# Side-chain recognition between a minibinder and an archease protein

The target is an archease domain-containing protein from Methanomicrobiales.

Target sequence: MSFEELDHTADVLMRVRGATLSEVFSDAGRAMFHVMYGPCEDRGIARQITLEAEDLESLLIDYLSELLFITDAENLVFCTFDVDLQGTRLSAVVRGEPFDPARHAGGTLIKGISYFGLEIVKEEDAYVVDIIFDI

Starting binder sequence: SIERLAKNLRKIYRAKAKVLLRVYKIWAEEDGEDFDDIIEDLEDIIDEVDSLGNAEETARFKGSGVDELFDEIFDALMEQKERRWRRRRR

A model of the two together, with the target as the first chain:
């Protein structure tokens, strides 16, 4: 008889590695926007972000959440993420273009950051974090 | 530790609710539309998350249906984005 298709959306796991914490945050933002929108060019749109949190994981959550807020509220797509970290203070400039359905409509919606595996770990010559995007 | 994981989960829920809340508040002003029920639900989520003090309470909150509520609110947000796109096409 009848059946329903359940949304089996699997979360997206992304491993981000960088020589510095600033690189990790920059690449985390790049990964998130790549998943959501794919292509992006800097067409003169820029936004400034300043944040402070009690620890690095909280700061990463807040940073990625601010990016989600901006893209959802303003329909902007970013591809350049200049991040400066001083302790648990973040200053960033992100650059890109307005949302364009011809270029960006094929991507994946991100509802937020999932809690699993969010820990920034120092390895020999890099920082590593596994980020799960809730789709 | 289990308490550290629960603390991170609370932060994630709070951030998720705040993103949605901030978007809807801006849209309420810009569009002149009534989002009071959704805004109230999001504010209640934030208040409840802020009242959780340990892993047991946090696990109970996660099992309370809050994830399904977020999904419903997110679906509504996507429908509103589509409507805003249509209004701006002239």
């Amino acid at each position: 008889m009848s059946f329903e298709e359940l949304d089996h959306t699997a979360d997206v796991l992304m491993r981000v590695r960088g020589a510095t914490l600033s690189e990790v945050f920059s690449d985390a933002g790049r990964a998130m926007f790549h998943v959501m929108y794919g292509p992006c060019e800097d067409r003169g749109i820029a936004r400034q972000i300043t944040l402070e949190a009690e620890d690095l994981e909280s700061l990463l959550i807040d940073y990625l959440s601010e990016l989600l807020f901006i893209t959802d509220a303003e329909n902007l797509v970013f591809c350049t993420f200049d991040v400066d970290l001083q302790g648990t203070r973040l200053s960033a400039v992100v650059r890109g273009e307005p949302f364009d359905p011809a270029r960006h409509a094929g991507g994946t919606l991100i509802k937020g950051i999932s809690y699993f595996g969010l820990e920034i770990v120092k390895e020999e010559d890099a920082y590593v974090v596994d980020i799960i995007f809730d789709i | 530790s289990i308490e550290r994981l629960a603390k991170n989960l609370r932060k994630i829920y709070r951030a998720k609710a705040k993103v949605l809340l901030r978007v809807y508040k801006i849209w309420a002003e810009e569009d002149g539309e009534d989002f009071d029920d959704i805004i109230e639900d999001l504010e209640d989520i934030i208040d409840e998350v802020d009242s959780l003090g340990n892993a047991e309470e946090t696990a109970r909150f996660k099992g309370s249906g809050v994830d399904e509520l977020f999904d419903e609110i997110f679906d509504a947000l996507m429908e509103q984005k589509e409507r805003r796109w249509r209004r701006r096409r002239r």

All structures and binding outcomes described here are computed predictions, and none comes from an experiment.

## Helix 1 at the target's F69

The first candidate makes the replacement V23N in the starting design, which serves as the template until a variant outranks it. V23, on binder helix 1, rests against the target's F69 and A73. The candidate ranks far worse. Asparagine keeps both neighbors and hydrogen-bonds to the A73 backbone, but binder K11 loses its salt bridge to target E54, and binder V19 leaves target L68. The new bond probably does not repay the cost of taking an amide out of water.

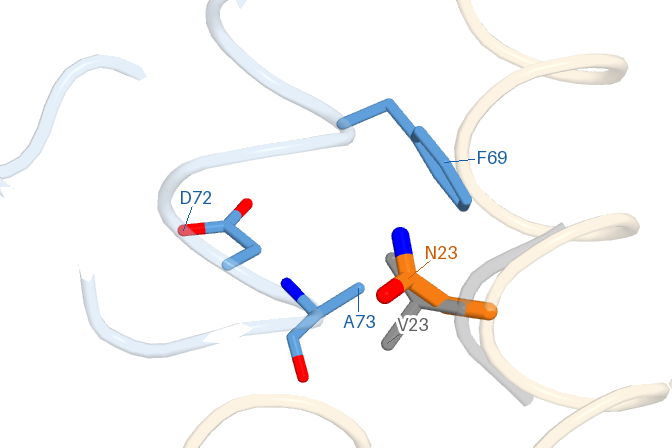
V23N beside target F69, D72 and A73, with the old side chain in gray, the new one in orange and target residues in blue. Dashes in these pictures mark polar contacts in a single prediction; a bond that most other predictions lack is treated as absent in the text.

V23M puts a longer, flexible side chain in place of the same valine, against target F69 and A73. The ranking is essentially unchanged. Methionine also reaches target D72, while contacts elsewhere are both gained and lost. Nonpolar character seems to matter more here than exact size, and the template keeps valine.

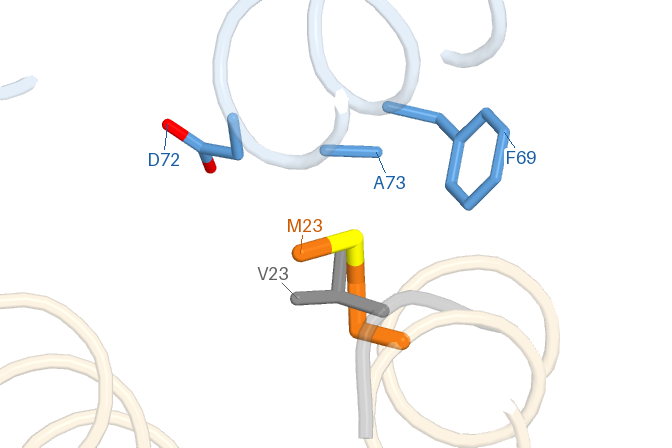
V23M with target F69, D72 and A73.

Next door, binder R22 forms a salt bridge with target E66 and lies against F69. With R22A, the design is expected to be a much weaker binder. Alanine still touches the ring but cannot pair with E66, so the missing charge pair is the likely cause.

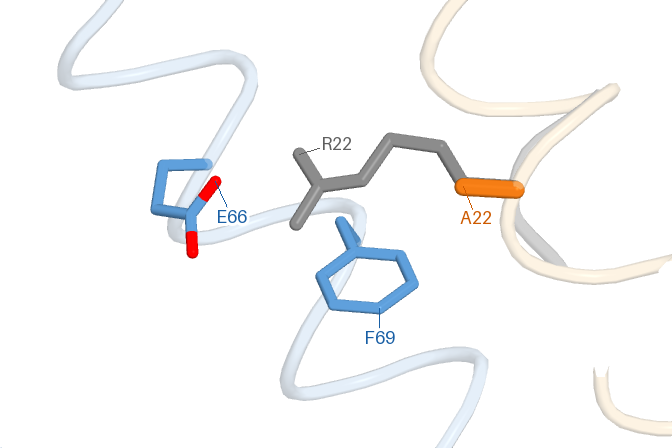
R22A with target E66 and F69.

## Helix 4 at the target's L109, K111 and D72

F74E places a carboxylate on binder helix 4, where phenylalanine covers target L109, I110 and K111. The calculation strongly disfavors it. Glutamate retains only the contact with K111 and forms no salt bridge there. In this template, it appears to give up nonpolar packing without compensation.

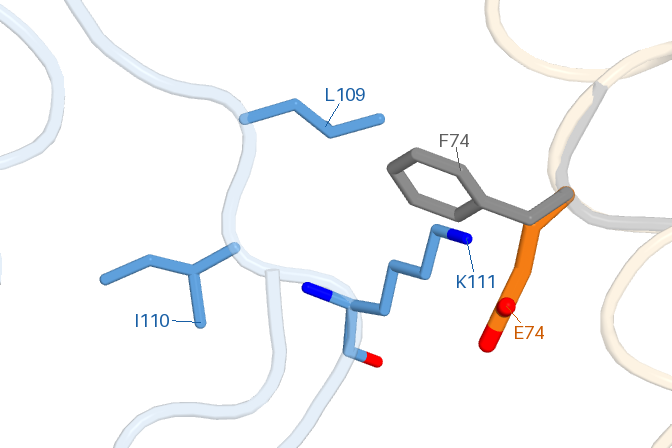
F74E with target L109, I110 and K111.

Farther along helix 4, K81E reverses the charge of a lysine that pairs with target D72. This candidate ranks far worse. The binder cannot be placed reliably, so its new contacts are unknown, although repulsion between the glutamate and D72 is a plausible explanation.

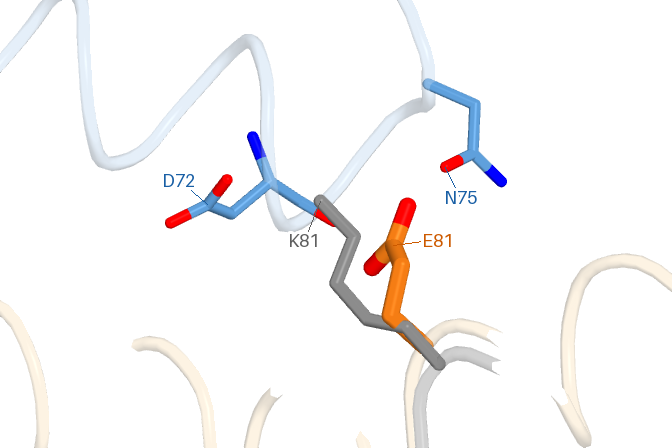
K81E with target D72 and N75.

## The margins and middle of the contact surface

The next candidate combines L5E and Y24F on helix 1, where neither original residue makes lasting contact with the target. It is predicted to bind more tightly, and both replacements enter the template. Binder E5 grazes target F116, F24 still has no stable partner, and binder F74 loses touch with target I110. These contacts do not explain the gain, and neither replacement can be credited alone.

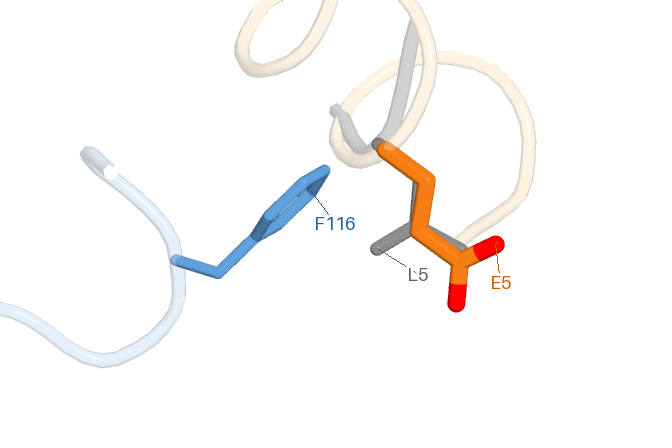
L5E near target F116, with the old binder superimposed on the new pose.

M78V shortens a helix 4 side chain that leans on target L109. Predicted binding stays about level, and methionine is retained. Valine only just reaches L109, while binder F74 regains target I110, which may offset the looser fit.

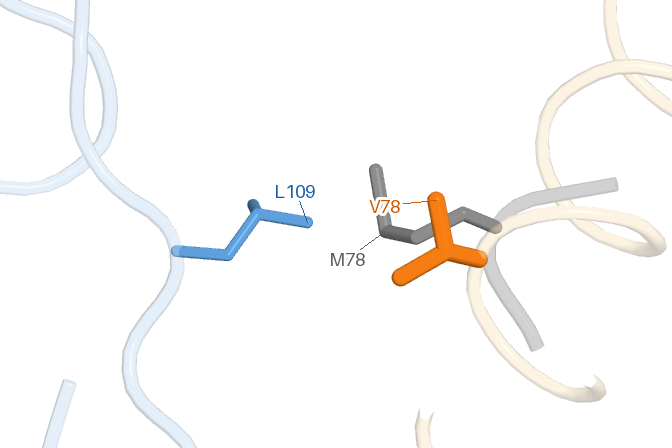
M78V with target L109.

R22W and F74D together alter the arginine that meets target E66 and F69 and the phenylalanine that meets target L109 and K111. The pair is strongly disfavored by the calculation. No dependable model of the complex emerges. Removing a charge pair and a nonpolar contact could both contribute, but their shares cannot be separated.

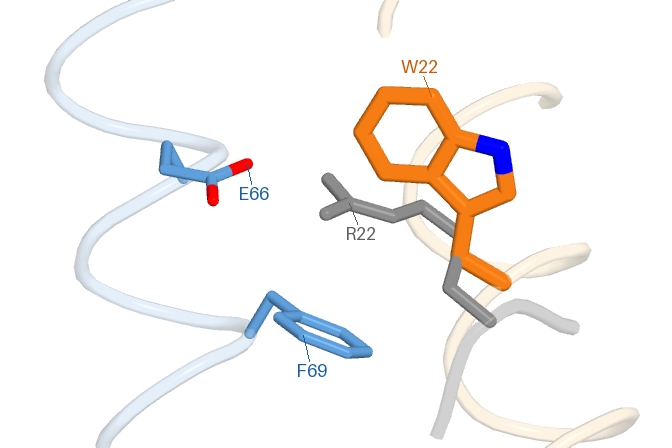
R22W with target E66 and F69.

In the current template, binder K81 lies against target D72, forms a salt bridge with it, and has a backbone hydrogen bond with target N75. The neutral replacement K81Q ranks about the same and is not adopted. Glutamine merely brushes D72 and N75, and binder V23 slips off target A73. The salt bridge thus appears dispensable when a flexible, uncharged polar residue stands in.

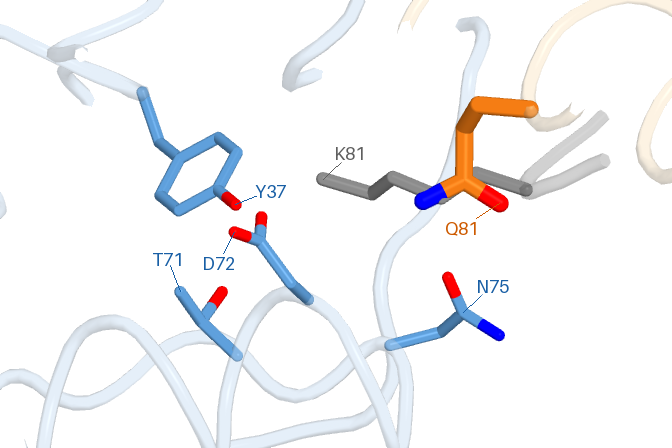
K81Q with target Y37, T71, D72 and N75.

I26V trims one carbon from a helix 1 residue that sits on target F69. The calculation favors this candidate, which becomes the template. Valine keeps the same partner, so the contacts offer no clear explanation. Perhaps the smaller branched side chain fits more comfortably against the ring.

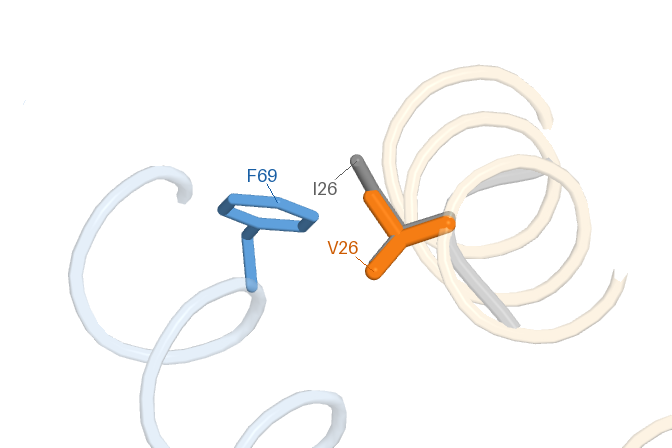
I26V with target F69.

## Around the target's D72, A73 and L109

K81Y substitutes an aromatic ring for the binder lysine beside target D72 and N75. The design is predicted to bind much more weakly. Tyrosine hydrogen-bonds to D72 and presses against both D72 and target L109, and the binder shifts. Its W85 gains contact with target N75, while its E5, N8 and I12 all part from target F116. Accommodating the rigid ring may cost packing at the other end of the interface.

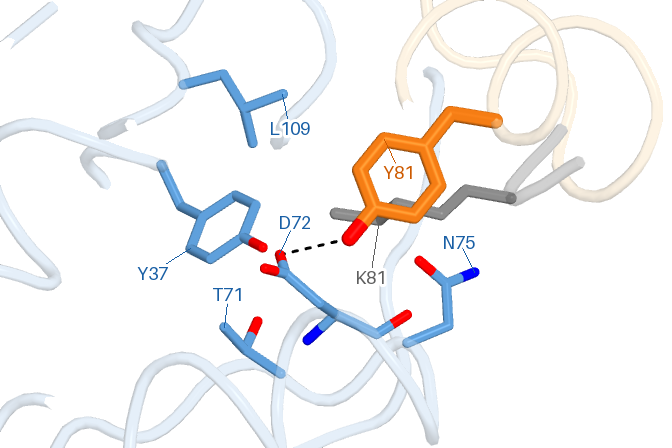
K81Y with target Y37, T71, D72, N75 and L109.

One turn earlier on helix 4, L77 also rests on target D72. The L77V candidate ranks worse. Valine scarcely reaches D72, which suggests that leucine's length is useful. Valine's lower preference for helices may add to the cost.

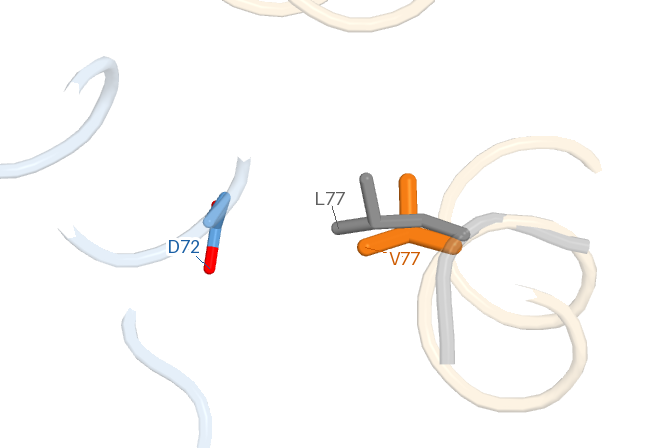
L77V with target D72.

F74D, now on its own, puts a short acidic side chain where the binder's ring meets target L109 and K111. A much weaker binder is expected. Aspartate touches K111 without forming a salt bridge and loses L109, while binder E5, N8 and I12 come away from target F116. As with the earlier glutamate, the lost packing seems to go uncompensated.

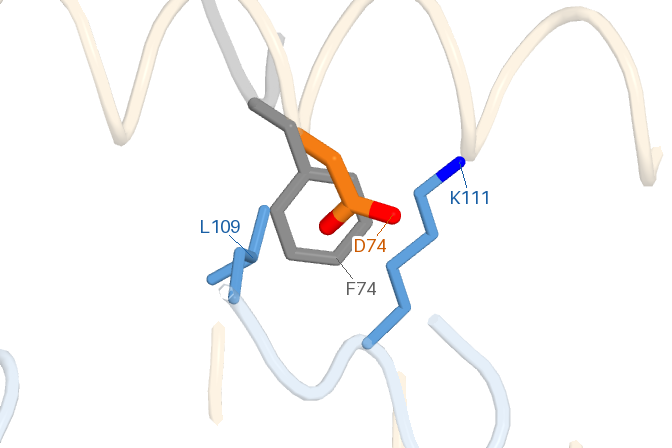
F74D with target L109 and K111.

On helix 1, W27 lies against target A73 and hydrogen-bonds to its backbone. The replacement W27M ranks far worse. Methionine finds no lasting partner, and binder K81 loses its backbone bond with target N75. Binder R84 picks up a bond to the A73 backbone, but apparently this cannot make up for having no aromatic ring at position 27.

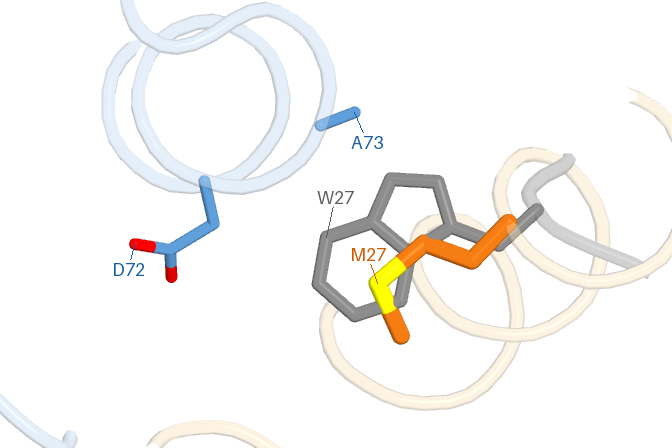
W27M with target D72 and A73.

## The target loop from S114 to F116

I12D introduces a charge on helix 1, where isoleucine now nestles against target S114, Y115 and F116. The candidate is expected to be a stronger binder and takes over as the template. Aspartate hydrogen-bonds to S114 and to the Y115 backbone while staying against S114 and F116, and binder L9 gains contact with F116. Loops often leave hydrogen-bond donors available, and these probably satisfy the short carboxylate despite its aromatic surroundings.

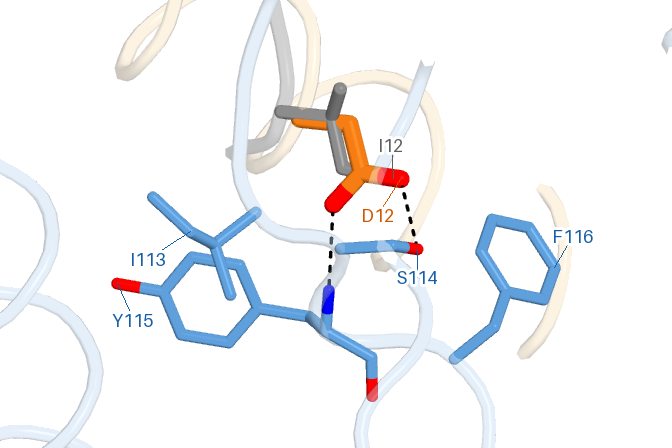
I12D with target I113, S114, Y115 and F116.

## The binding face of helix 4 and its neighbors

L77F and K81I change two binder residues that touch target D72, with the lysine also supplying the salt bridge and contacts with target N75. Together they are predicted to bind more weakly. Phenylalanine reaches target D72 and L109, but isoleucine only skims D72 and N75, and binder V23 and W27 both lose their hold on target A73. That disturbance may explain the decline, though it cannot be assigned to either replacement.

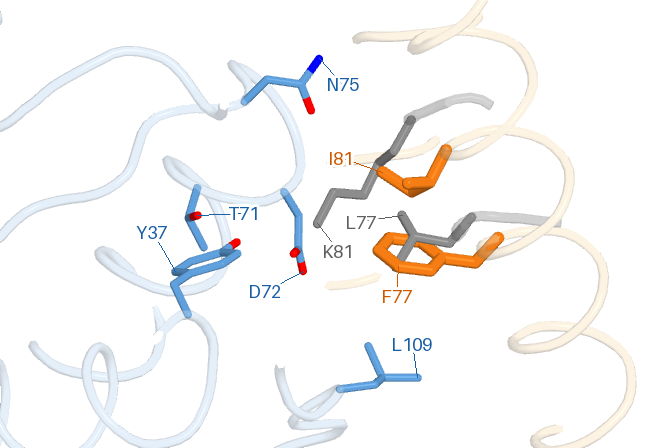
L77F and K81I with target Y37, T71, D72, N75 and L109.

F74E is next made in the current template, where the binder's phenylalanine contacts target L109 and K111. The ranking hardly moves, and F74 stays. Glutamate again loses L109, but here it forms a salt bridge with K111 as well as lying against it. That pairing, absent when the same replacement is made in the starting design, may balance the lost packing. An outcome in one template need not transfer to another.

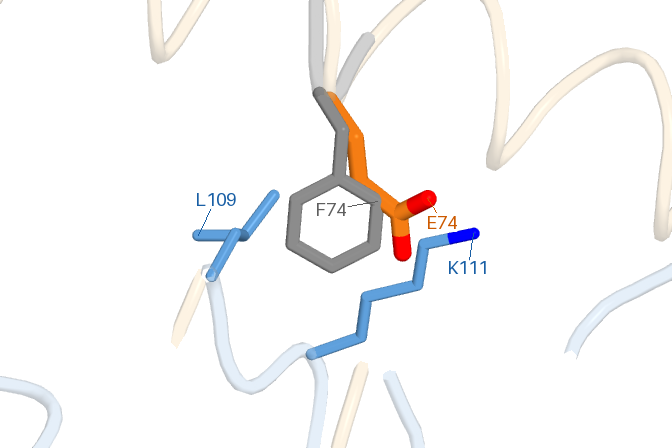
F74E with target L109 and K111.

F74Y adds a hydroxyl to the same ring beside target L109 and K111. The calculation has no clear preference, leaving the template as it is. Tyrosine preserves both contacts and hydrogen-bonds to the K111 backbone. The bond may simply repay those the hydroxyl would otherwise make with water.

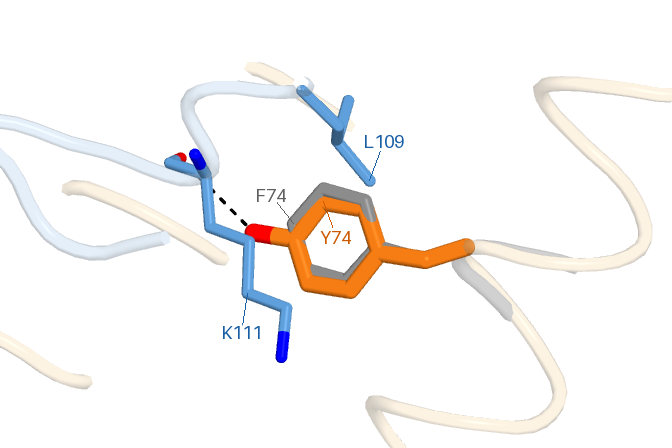
F74Y with target L109 and K111.

W27F and W85R replace two binder tryptophans. W27 touches target A73 and bonds to its backbone, while W85, on helix 4, lies against target F99 and P101 and bonds to the F99 backbone. The candidate ranks level with the template and is not carried forward. F27 lightly touches target D72 and A73, and R85 contacts target F99 and N75, hydrogen-bonding to the latter. Binder R84 gains a bond to the A73 backbone, whereas binder V23 loses A73 and binder K81 loses its backbone bond with N75. Gains and losses may cancel, but neither replacement is tested alone.

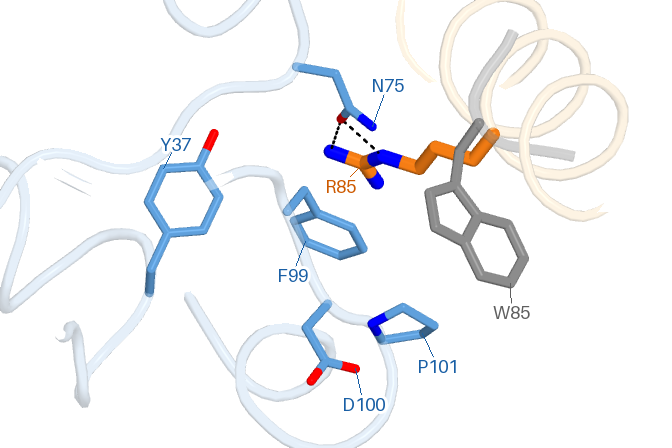
W85R with target Y37, N75, F99, D100 and P101.

## The interface as a whole

The best-ranked design carries L5E, I12D, Y24F and I26V. It is predicted to bind far more tightly than the starting design, and its interface is modelled with confidence.

Final binder sequence: SIEREAKNLRKDYRAKAKVLLRVFKVWAEEDGEDFDDIIEDLEDIIDEVDSLGNAEETARFKGSGVDELFDEIFDALMEQKERRWRRRRR

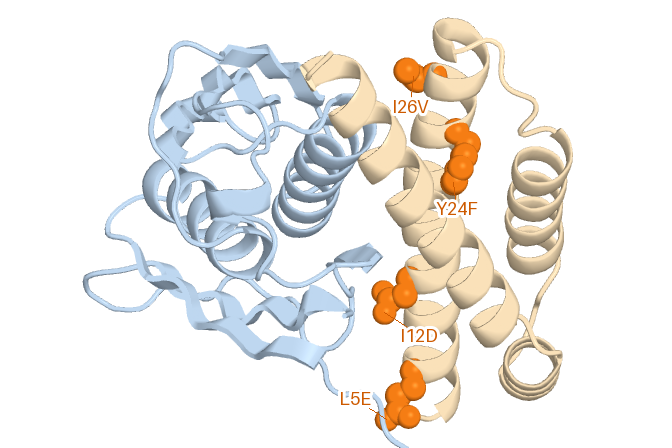
The whole final complex, with the target in pale blue, the binder in pale orange and the side chains that differ from the start as orange spheres.

On binder helix 1, the predictions favor nonpolar side chains around target F69, with valine or methionine at position 23 and valine over isoleucine at 26. They also favor arginine at 22 to pair with target E66, and aspartate at 12 to hydrogen-bond with the target's S114 loop. Tryptophan suits position 27, with phenylalanine tolerated at least alongside W85R.

On helix 4, they favor leucine at 77 and lysine or glutamine at 81, both facing target D72. Phenylalanine or tyrosine suits position 74 against target L109 and K111, and position 78 accepts methionine or valine. The modelled interface also includes salt bridges from binder K16 to target D134 and from binder D71 to target K111, whose importance is untested.

The replacements to avoid, according to the predictions, are alanine at binder position 22, asparagine at 23, methionine at 27, aspartate at 74, valine at 77, and glutamate or tyrosine at 81. Glutamate at 74 is a risk, tolerated only in the model where it forms a salt bridge with target K111.